# Reshaping a nanobody against a DNA polymerase subunit

Our starting design is a 121-residue nanobody, modelled against DNA polymerase III subunit gamma/tau from Roseobacter. It sits mostly on the target's beta strands.

Target sequence: MKFSTQEVMAVPIQQAFDLLTEFSELEQAARRRGAQIQRLDALDGPAVGMQWMAVFVHRNRGRRVEVLLTELIAPHVIGVDFTSQGIKGQSRVELLALSPQRTRVMVSLEMRPGTLAARLLLQSLKIAKARLTERYKARVAQYLKELELKAEWQRPGED

Starting nanobody: QVQLVESGGGLVQAGGSLRLSCAASGFTEDPITLAWYRQAPGKEREWVAAIYVSFDTERYADSVKGRFTISRDNAKNTVYLQMNSLKPEDTAVYYCNVKAFRGLYSYSDYWGQGTQVTVSA

Folding the sequences together gives this model.
Amino acid sequence: MKFSTQEVMAVPIQQAFDLLTEFSELEQAARRRGAQIQRLDALDGPAVGMQWMAVFVHRNRGRRVEVLLTELIAPHVIGVDFTSQGIKGQSRVELLALSPQRTRVMVSLEMRPGTLAARLLLQSLKIAKARLTERYKARVAQYLKELELKAEWQRPGED
Amino acid sequence: QVQLVESGGGLVQAGGSLRLSCAASGFTEDPITLAWYRQAPGKEREWVAAIYVSFDTERYADSVKGRFTISRDNAKNTVYLQMNSLKPEDTAVYYCNVKAFRGLYSYSDYWGQGTQVTVSA
Repeated sequence: MKFSTQEVMAVPIQQAFDLLTEFSELEQAARRRGAQIQRLDALDGPAVGMQWMAVFVHRNRGRRVEVLLTELIAPHVIGVDFTSQGIKGQSRVELLALSPQRTRVMVSLEMRPGTLAARLLLQSLKIAKARLTERYKARVAQYLKELELKAEWQRPGED
Repeated sequence: QVQLVESGGGLVQAGGSLRLSCAASGFTEDPITLAWYRQAPGKEREWVAAIYVSFDTERYADSVKGRFTISRDNAKNTVYLQMNSLKPEDTAVYYCNVKAFRGLYSYSDYWGQGTQVTVSA
């Protein structure tokens, strides 16, 4: 099952990359949404091999997600692998400078089953794929807009 | 009781090979990461190689890439480090490290006592 979308951020490509790799901010955002998240590595700053264990609780059931940072090619590529309950996936962010002040952000998500139960779950989700695709695109657009607004606060008075 | 015991260290000439083993016992927990670290005299401990278990992938430090191979044998509960084309700079105490799940919300971090590798010119 694959999702993709793209957006334009009104920031330079290096700033977009820096905002997207502020992983401590992503950790805090996940915690505000109810996740219990821990780093499993001791790496300082963004680096390949950064590793997280997150638990999301919904209706009194905890679901564990493992995340591994697998690609970090400044200022163009951020890639992660993840696994949860027999589902294996990859998410990738690609950046392209459209101009000195505008960056195209291409975001993709792919999920594959690693168990029979995960295969059945993913096949049942295909029925709702159009709705899931719309939610995916909306959430990515919202998050990138929040980062774009954060960038404007960091450079007050810039015309 | 969880124990990690390294073996296979020793003295070898530059260009030689060694195979380190890490025998794990007493584990009832599922592993997250299987790794080797090393510490040379007067230096900080540094990461060498890892298996990320759920991702079925291996990673290596740049200094050993292409020369060292990490592997495991689940039937023997053992992690290996095959070290080829050894250099004097590889001289260090080598440590086995295992991270394992501890329930849903936590993990345990286990270390062996280390095995000495000495590479002579």

Numbering is sequential along each chain, not an antibody scheme. From the binder's CDR1, Thr33 hydrogen-bonds to target Gln51. CDR2 lays Tyr52 and Phe55 around target Leu68, while CDR3 stretches from target Arg64 across Val55 to Leu40.

Every structure and binding effect here is computed, not measured. Each round changes binder residues in the parent, the best design so far.

## Round 1

Does Thr33→Ser/Ser106→Phe/Tyr107→Glu gain or lose affinity relative to the parent?

Prediction: It loses a great deal.

No reliable pose emerges. In the parent, Thr33 bonds to target Gln51, Ser106 grazes the surface, and Tyr107 rests on target Leu40. A charged glutamate plausibly suits that leucine poorly, though any of the changes could be responsible.

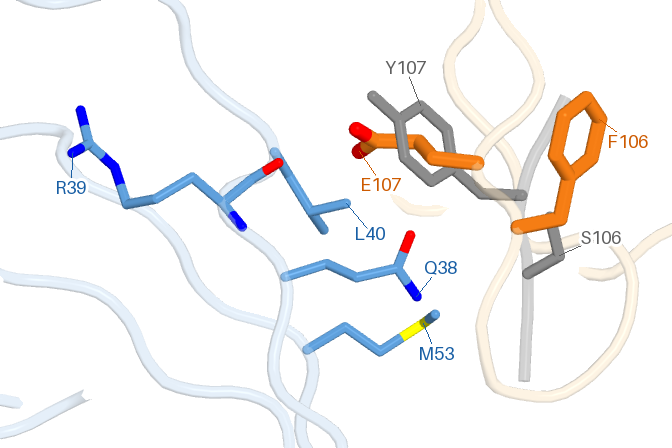
Tyr107→Glu/Ser106→Phe overlaid on the parent's pose near target Gln38, Leu40 and Met53, with old side chains gray, new ones orange and target residues blue. The close-ups each come from a single predicted structure, whose polar contacts are dashed; only those that persist from model to model count as bonds in the text.

## Round 2

Would you expect Phe55→Lys/Phe101→Leu/Leu104→Phe to loosen the binder's hold?

Prediction: Yes, it loosens sharply.

The variant cannot be placed with confidence. Phe55 normally covers target Leu68 and Phe82, while Phe101 and Leu104 both touch target Arg64. Disturbing these hydrophobic side chains together may be too much.

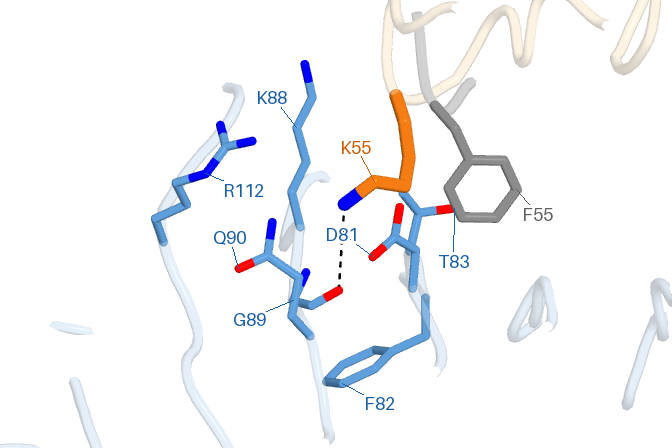
Phe55→Lys with target Asp81, Phe82, Thr83 and Lys88.

## Round 3

What is the expected affinity change for Phe55→Tyr/Lys99→Phe/Tyr105→Gln?

Prediction: A large decrease.

The binding position becomes uncertain. Position 55 only adds a hydroxyl, but CDR3 gives up both the lysine against target Leu40 and the ring against target Gln36 and Val55. Their effects cannot be separated.

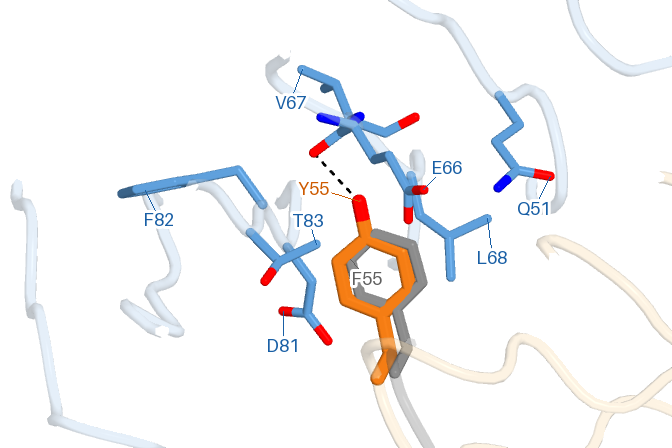
Phe55→Tyr with target Glu66, Leu68 and Phe82.

## Round 4

True or false: Phe55→His/Thr57→Ala would cost the binder some binding.

Prediction: False; binding is about the same.

Histidine, another flat ring, keeps phenylalanine's contacts with target Glu66–Leu68 and Asp81–Thr83. Ala57 drops a marginal touch on target Leu68, and binder Ser54 gains a hydrogen bond to target Thr83. The parent stays.

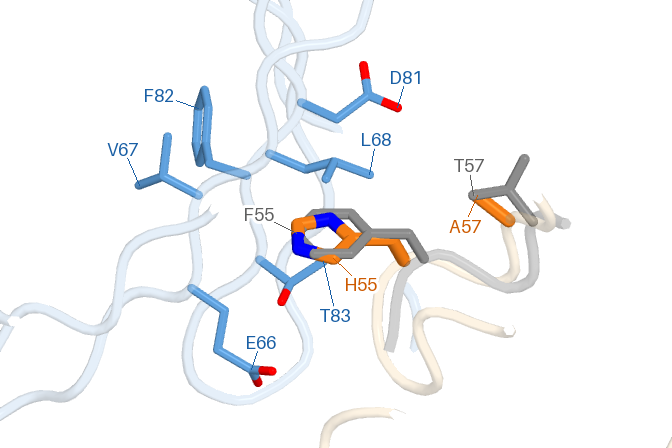
Phe55→His/Thr57→Ala with target Glu66, Leu68 and Thr83.

## Round 5

Is Phe55→Gln/Phe101→Trp/Ser106→Met an upgrade?

Prediction: No, a major downgrade.

Gln55 retains only target Leu68 from phenylalanine's broad patch. Trp101 keeps the old contacts, and Met106 merely brushes target Met53. Binder Tyr105 also loses its backbone hydrogen bond to target Gln38, suggesting that both loops fit less well.

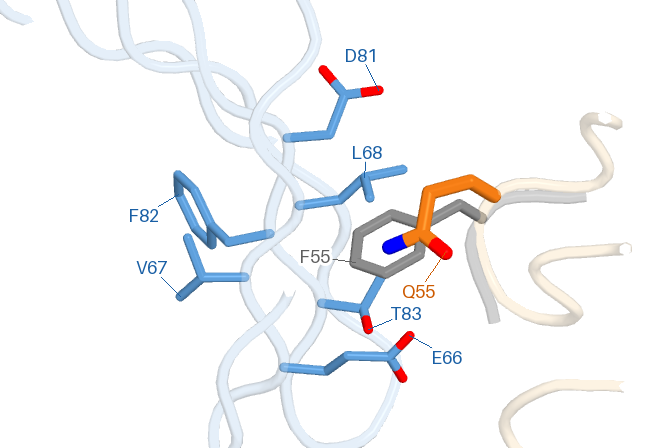
Phe55→Gln with target Glu66, Leu68 and Phe82.

## Round 6

Is Tyr105→Gly/Ser106→Thr likely to make the binder stickier?

Prediction: No, likely far less sticky.

The model settles on no convincing arrangement. Glycine removes the ring lying on target Gln36 and Val55 and makes the loop more flexible, a likelier cause than the modest change at peripheral position 106.

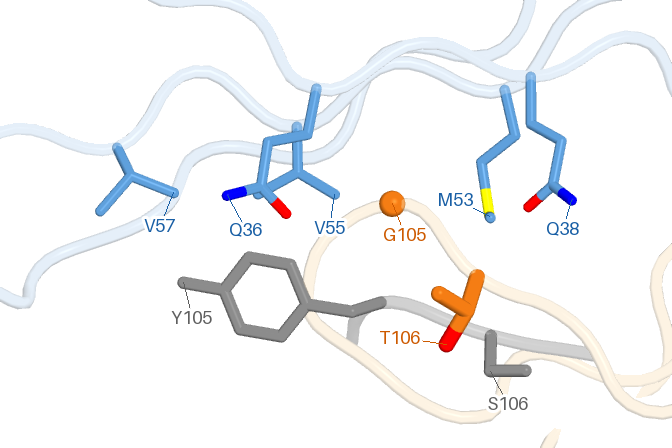
Tyr105→Gly/Ser106→Thr with target Gln36, Gln38 and Val55.

## Round 7

Does affinity rise or fall with Thr33→Ile/Phe55→Ser/Leu104→Ile?

Prediction: It falls steeply.

There is no dependable pose to inspect. Ile33 lacks a hydroxyl to offer target Gln51, Ser55 has little surface for packing, and Ile104 reshapes the side chain beside target Val55 and Gly62. Each might contribute.

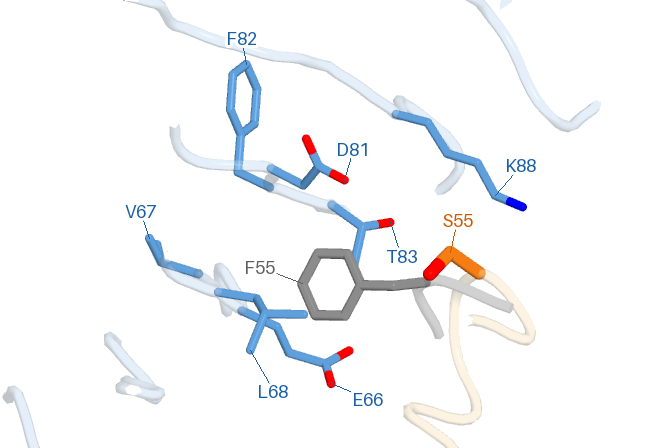
Phe55→Ser overlaid on the parent's pose, with target Leu68, Phe82 and Thr83.

## Round 8

Would Tyr52→Glu/Tyr107→Glu weaken the binder's grip?

Prediction: Yes, considerably.

Docking becomes unreliable. These tyrosines rest on target Leu68 and Leu40, respectively, and carboxylates are costly to strip of water against such greasy surfaces, which may explain the loss.

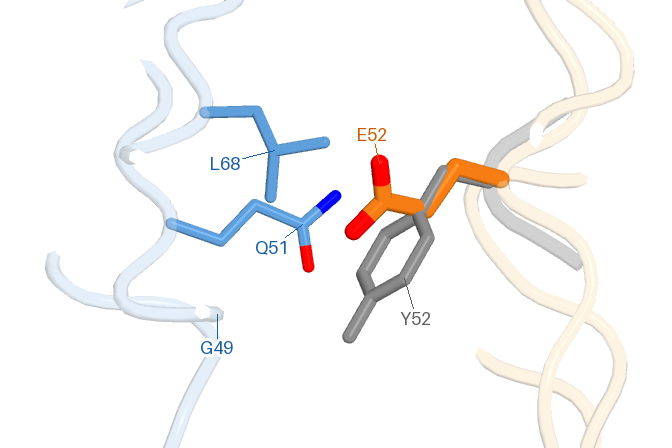
Tyr52→Glu overlaid on the parent's pose, with target Gln51 and Leu68.

## Round 9

How should affinity respond to Ser54→Lys/Tyr107→Phe?

Prediction: It increases.

Position 54 trades a hydrogen bond to target Glu66 for packing on target Thr83, while Phe107 keeps a ring on target Leu40. Binder Asp30 gains a salt bridge with target Arg64, though Thr33 loses its bond to target Gln51. Neither change earns sole credit, and both enter the new parent.

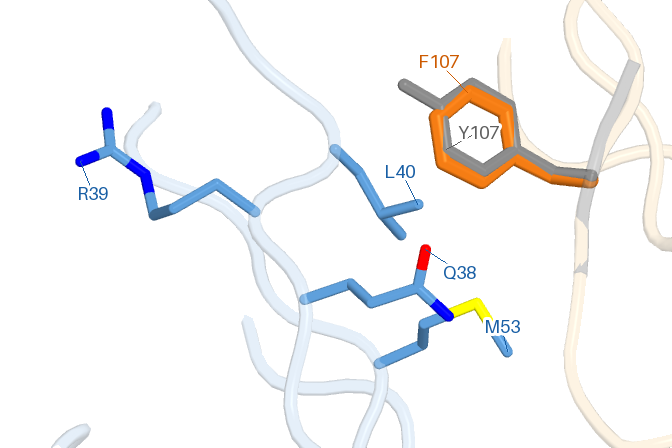
Tyr107→Phe with target Gln38, Leu40 and Met53.

## Round 10

True or false: Phe101→Trp/Ser106→Val sacrifices binding.

Prediction: True, much of it.

Trp101 keeps target Met53 and Arg64 but leaves Glu66, and Val106 makes no lasting contact. Despite new contacts elsewhere, binder Leu104 slips off target Val55 and Gly62. The larger ring may displace the loop, although it did not arrive alone.

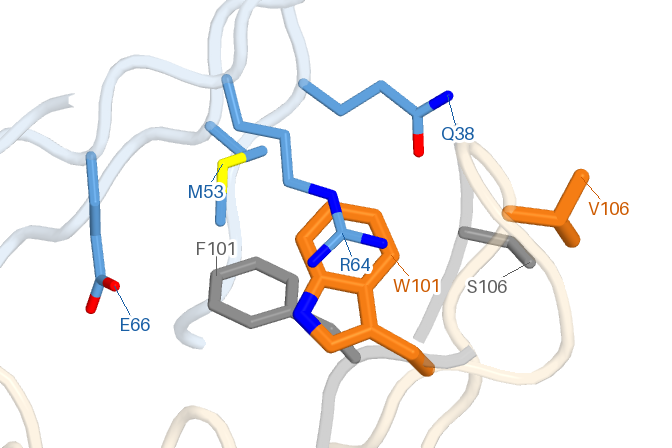
Phe101→Trp/Ser106→Val with target Met53, Arg64 and Glu66.

## Round 11

Does Tyr52→Phe/Leu104→Pro improve on the parent?

Prediction: No, it is a big step down.

The complex has no trustworthy geometry. Phe52 removes just a hydroxyl near target Gln51 and Leu68. Proline constrains the backbone and lacks an amide hydrogen, potentially disrupting position 104's backbone bond to target Arg64.

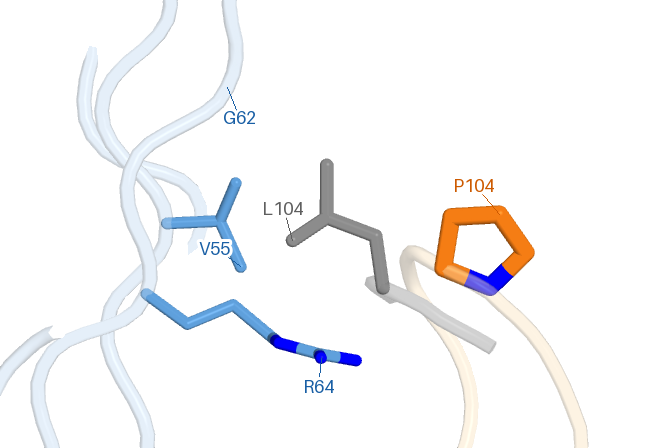
Leu104→Pro with target Val55, Gly62 and Arg64.

## Round 12

Should Phe55→Leu/Phe101→Tyr/Phe107→Tyr make the binder stickier?

Prediction: Yes, likely stickier.

Leu55 releases target Glu66 and Val67 but still covers Leu68 and Asp81–Thr83. Tyr101 leaves target Met53 and hydrogen-bonds to Glu66, a natural partner for its hydroxyl. The restored Tyr107 stays on target Leu40.

Binder Thr33 regains its bond to target Gln51. Against that, the Asp30 salt bridge disappears and binder Lys54 approaches the like-charged target Arg64. All three changes carry forward.

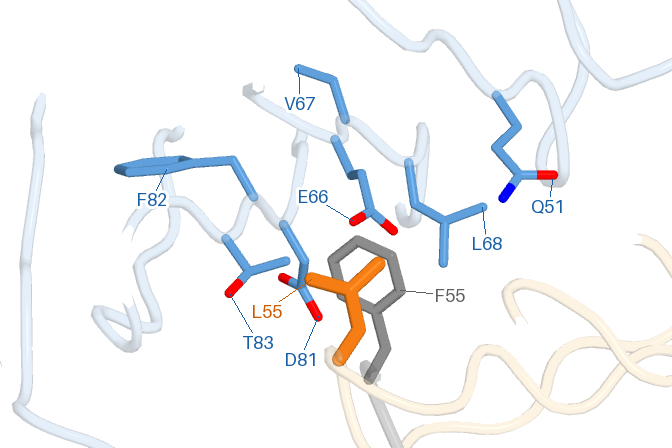
Phe55→Leu with target Leu68, Asp81, Phe82 and Thr83.

## Round 13

Is affinity gained or lost with Lys99→Val/Tyr101→Asp?

Prediction: Lost, by a wide margin.

The shorter Val99 scarcely reaches target Leu40. Asp101 forms a salt bridge with target Arg64 but gives up the ring's packing and its bond to Glu66. Binder Leu104 also loses hold of that arginine. New charge pairs, here and in CDR2, apparently cannot compensate.

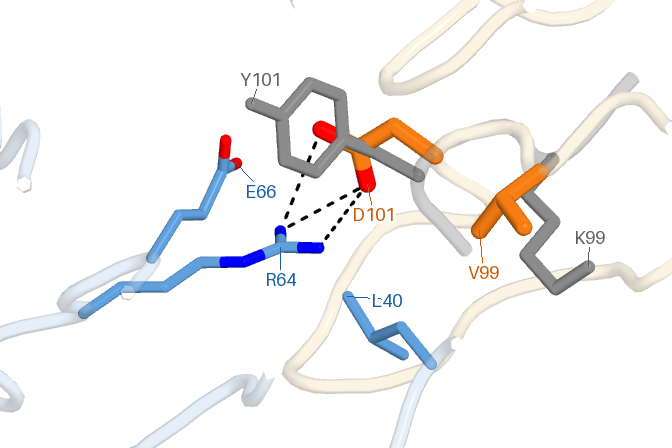
Tyr101→Asp/Lys99→Val with target Leu40, Arg64 and Glu66.

## Round 14

Would you expect Arg102→Lys/Tyr105→Phe to loosen the hold?

Prediction: No, it tightens it.

Phe105 keeps tyrosine's contacts and adds packing on target Ile37, Gln38 and Met53, perhaps settling closer without the hydroxyl. Binder Tyr101 regains target Met53, and binder Arg59 bonds to target Thr70's backbone. Neither residue at 102 steadily touches the target, making Phe105 the likelier contributor, but that is untested. Both changes join the parent.

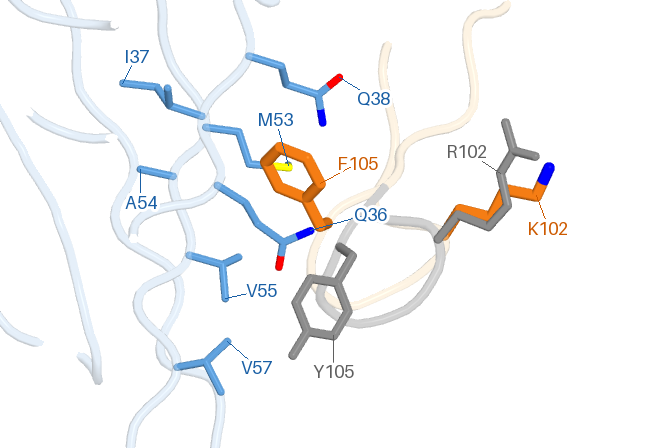
Tyr105→Phe/Arg102→Lys with target Gln36, Ile37, Gln38, Met53 and Val55.

## Round 15

What affinity change is expected from Leu55→Thr/Leu104→Trp?

Prediction: A steep decrease.

No clear binding mode survives. Threonine offers target Leu68 and Phe82 less hydrophobic surface, and tryptophan may be too bulky for leucine's spot by target Val55 and Gly62.

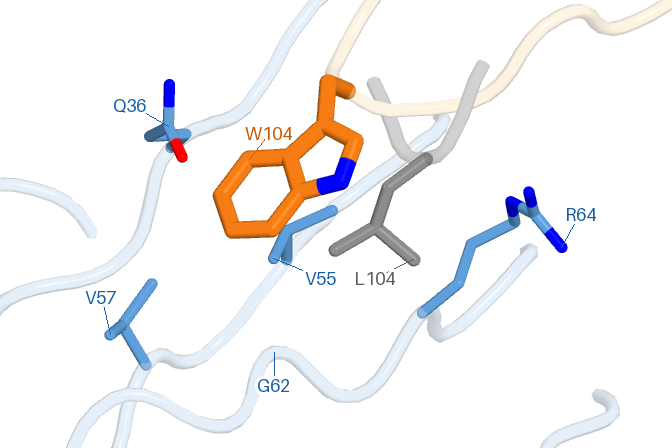
Leu104→Trp overlaid on the parent's pose, with target Val55, Gly62 and Arg64.

## Round 16

True or false: Phe105→Leu/Tyr107→Lys would cost some binding.

Prediction: True, and the loss is large.

Leu105 keeps the backbone bond to target Gln38 but sheds packing on Ile37, Gln38 and Met53. Lys107 still touches target Leu40 but leaves Gln38. Flat rings seem to cover this surface better.

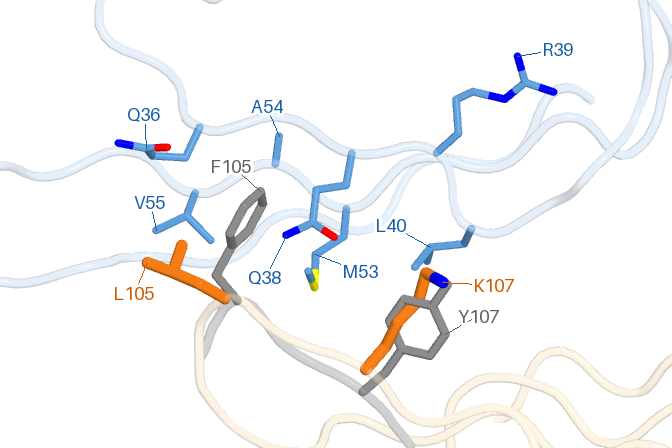
Phe105→Leu/Tyr107→Lys with target Gln38, Leu40, Met53 and Val55.

## Round 17

Is Tyr52→Pro/Leu104→Val/Phe105→Val an upgrade?

Prediction: No, a severe downgrade.

The model finds no credible placement. Proline removes the ring on target Gln51 and Leu68, while the valines shorten both side chains that meet target Val55. Lost packing is a plausible explanation.

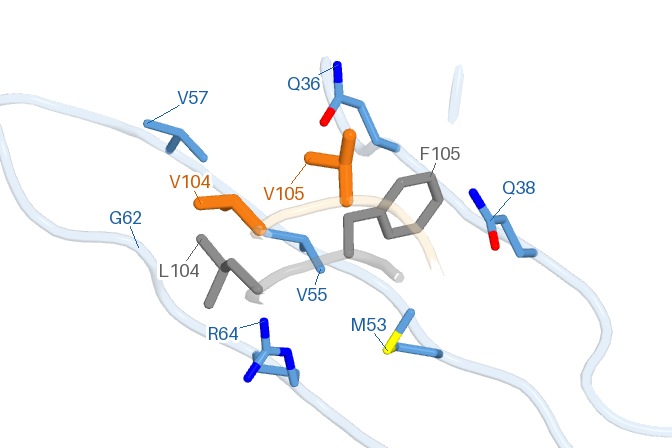
Phe105→Val/Leu104→Val with target Gln36, Met53, Val55 and Arg64.

## What this target wants

The best design comes from round 14 and carries Ser54→Lys/Phe55→Leu/Phe101→Tyr/Arg102→Lys/Tyr105→Phe. Its interface is modelled confidently, and its predicted binding is far better than the starting design's.

Final nanobody: QVQLVESGGGLVQAGGSLRLSCAASGFTEDPITLAWYRQAPGKEREWVAAIYVKLDTERYADSVKGRFTISRDNAKNTVYLQMNSLKPEDTAVYYCNVKAYKGLFSYSDYWGQGTQVTVSA

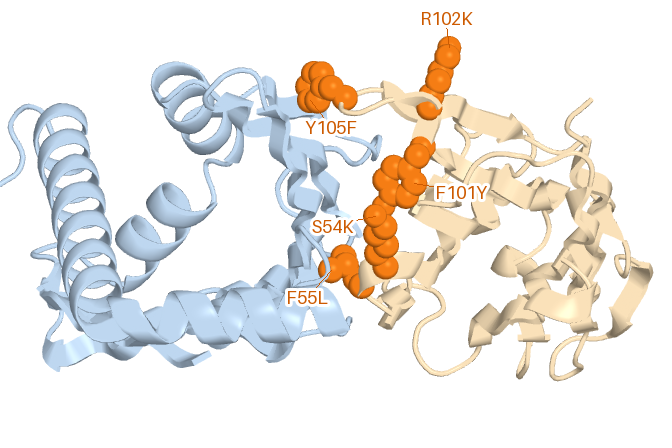
The final complex, with the target pale blue, the binder pale orange and side chains that differ from the start as orange spheres.

Because changes came in groups, single-position preferences are inferences. In CDR3, the predictions favor tyrosine at 101 to pack on target Arg64 and bond to Glu66, phenylalanine at 105 across target Gln36–Gln38, Met53 and Val55, and tyrosine or phenylalanine at 107 on target Leu40. They also favor keeping binder Gly103 and Leu104, whose backbones bond to target Arg64. Every variant replacing that leucine lost its confident pose.

In CDR2, they favor Tyr52 on target Gln51 and Leu68, and a side chain at 55 that spans target Leu68 and Asp81–Thr83. Leucine, phenylalanine and histidine all manage this, though tyrosine appeared only in a poor variant. Binder Lys54 is tolerated despite the nearby target arginine, while binder Thr33, Arg59 and Lys99 supply supporting contacts.

The predictions argue against replacing interface rings with charged or tiny side chains, enlarging 101 to tryptophan, or trading broad packing for a salt bridge.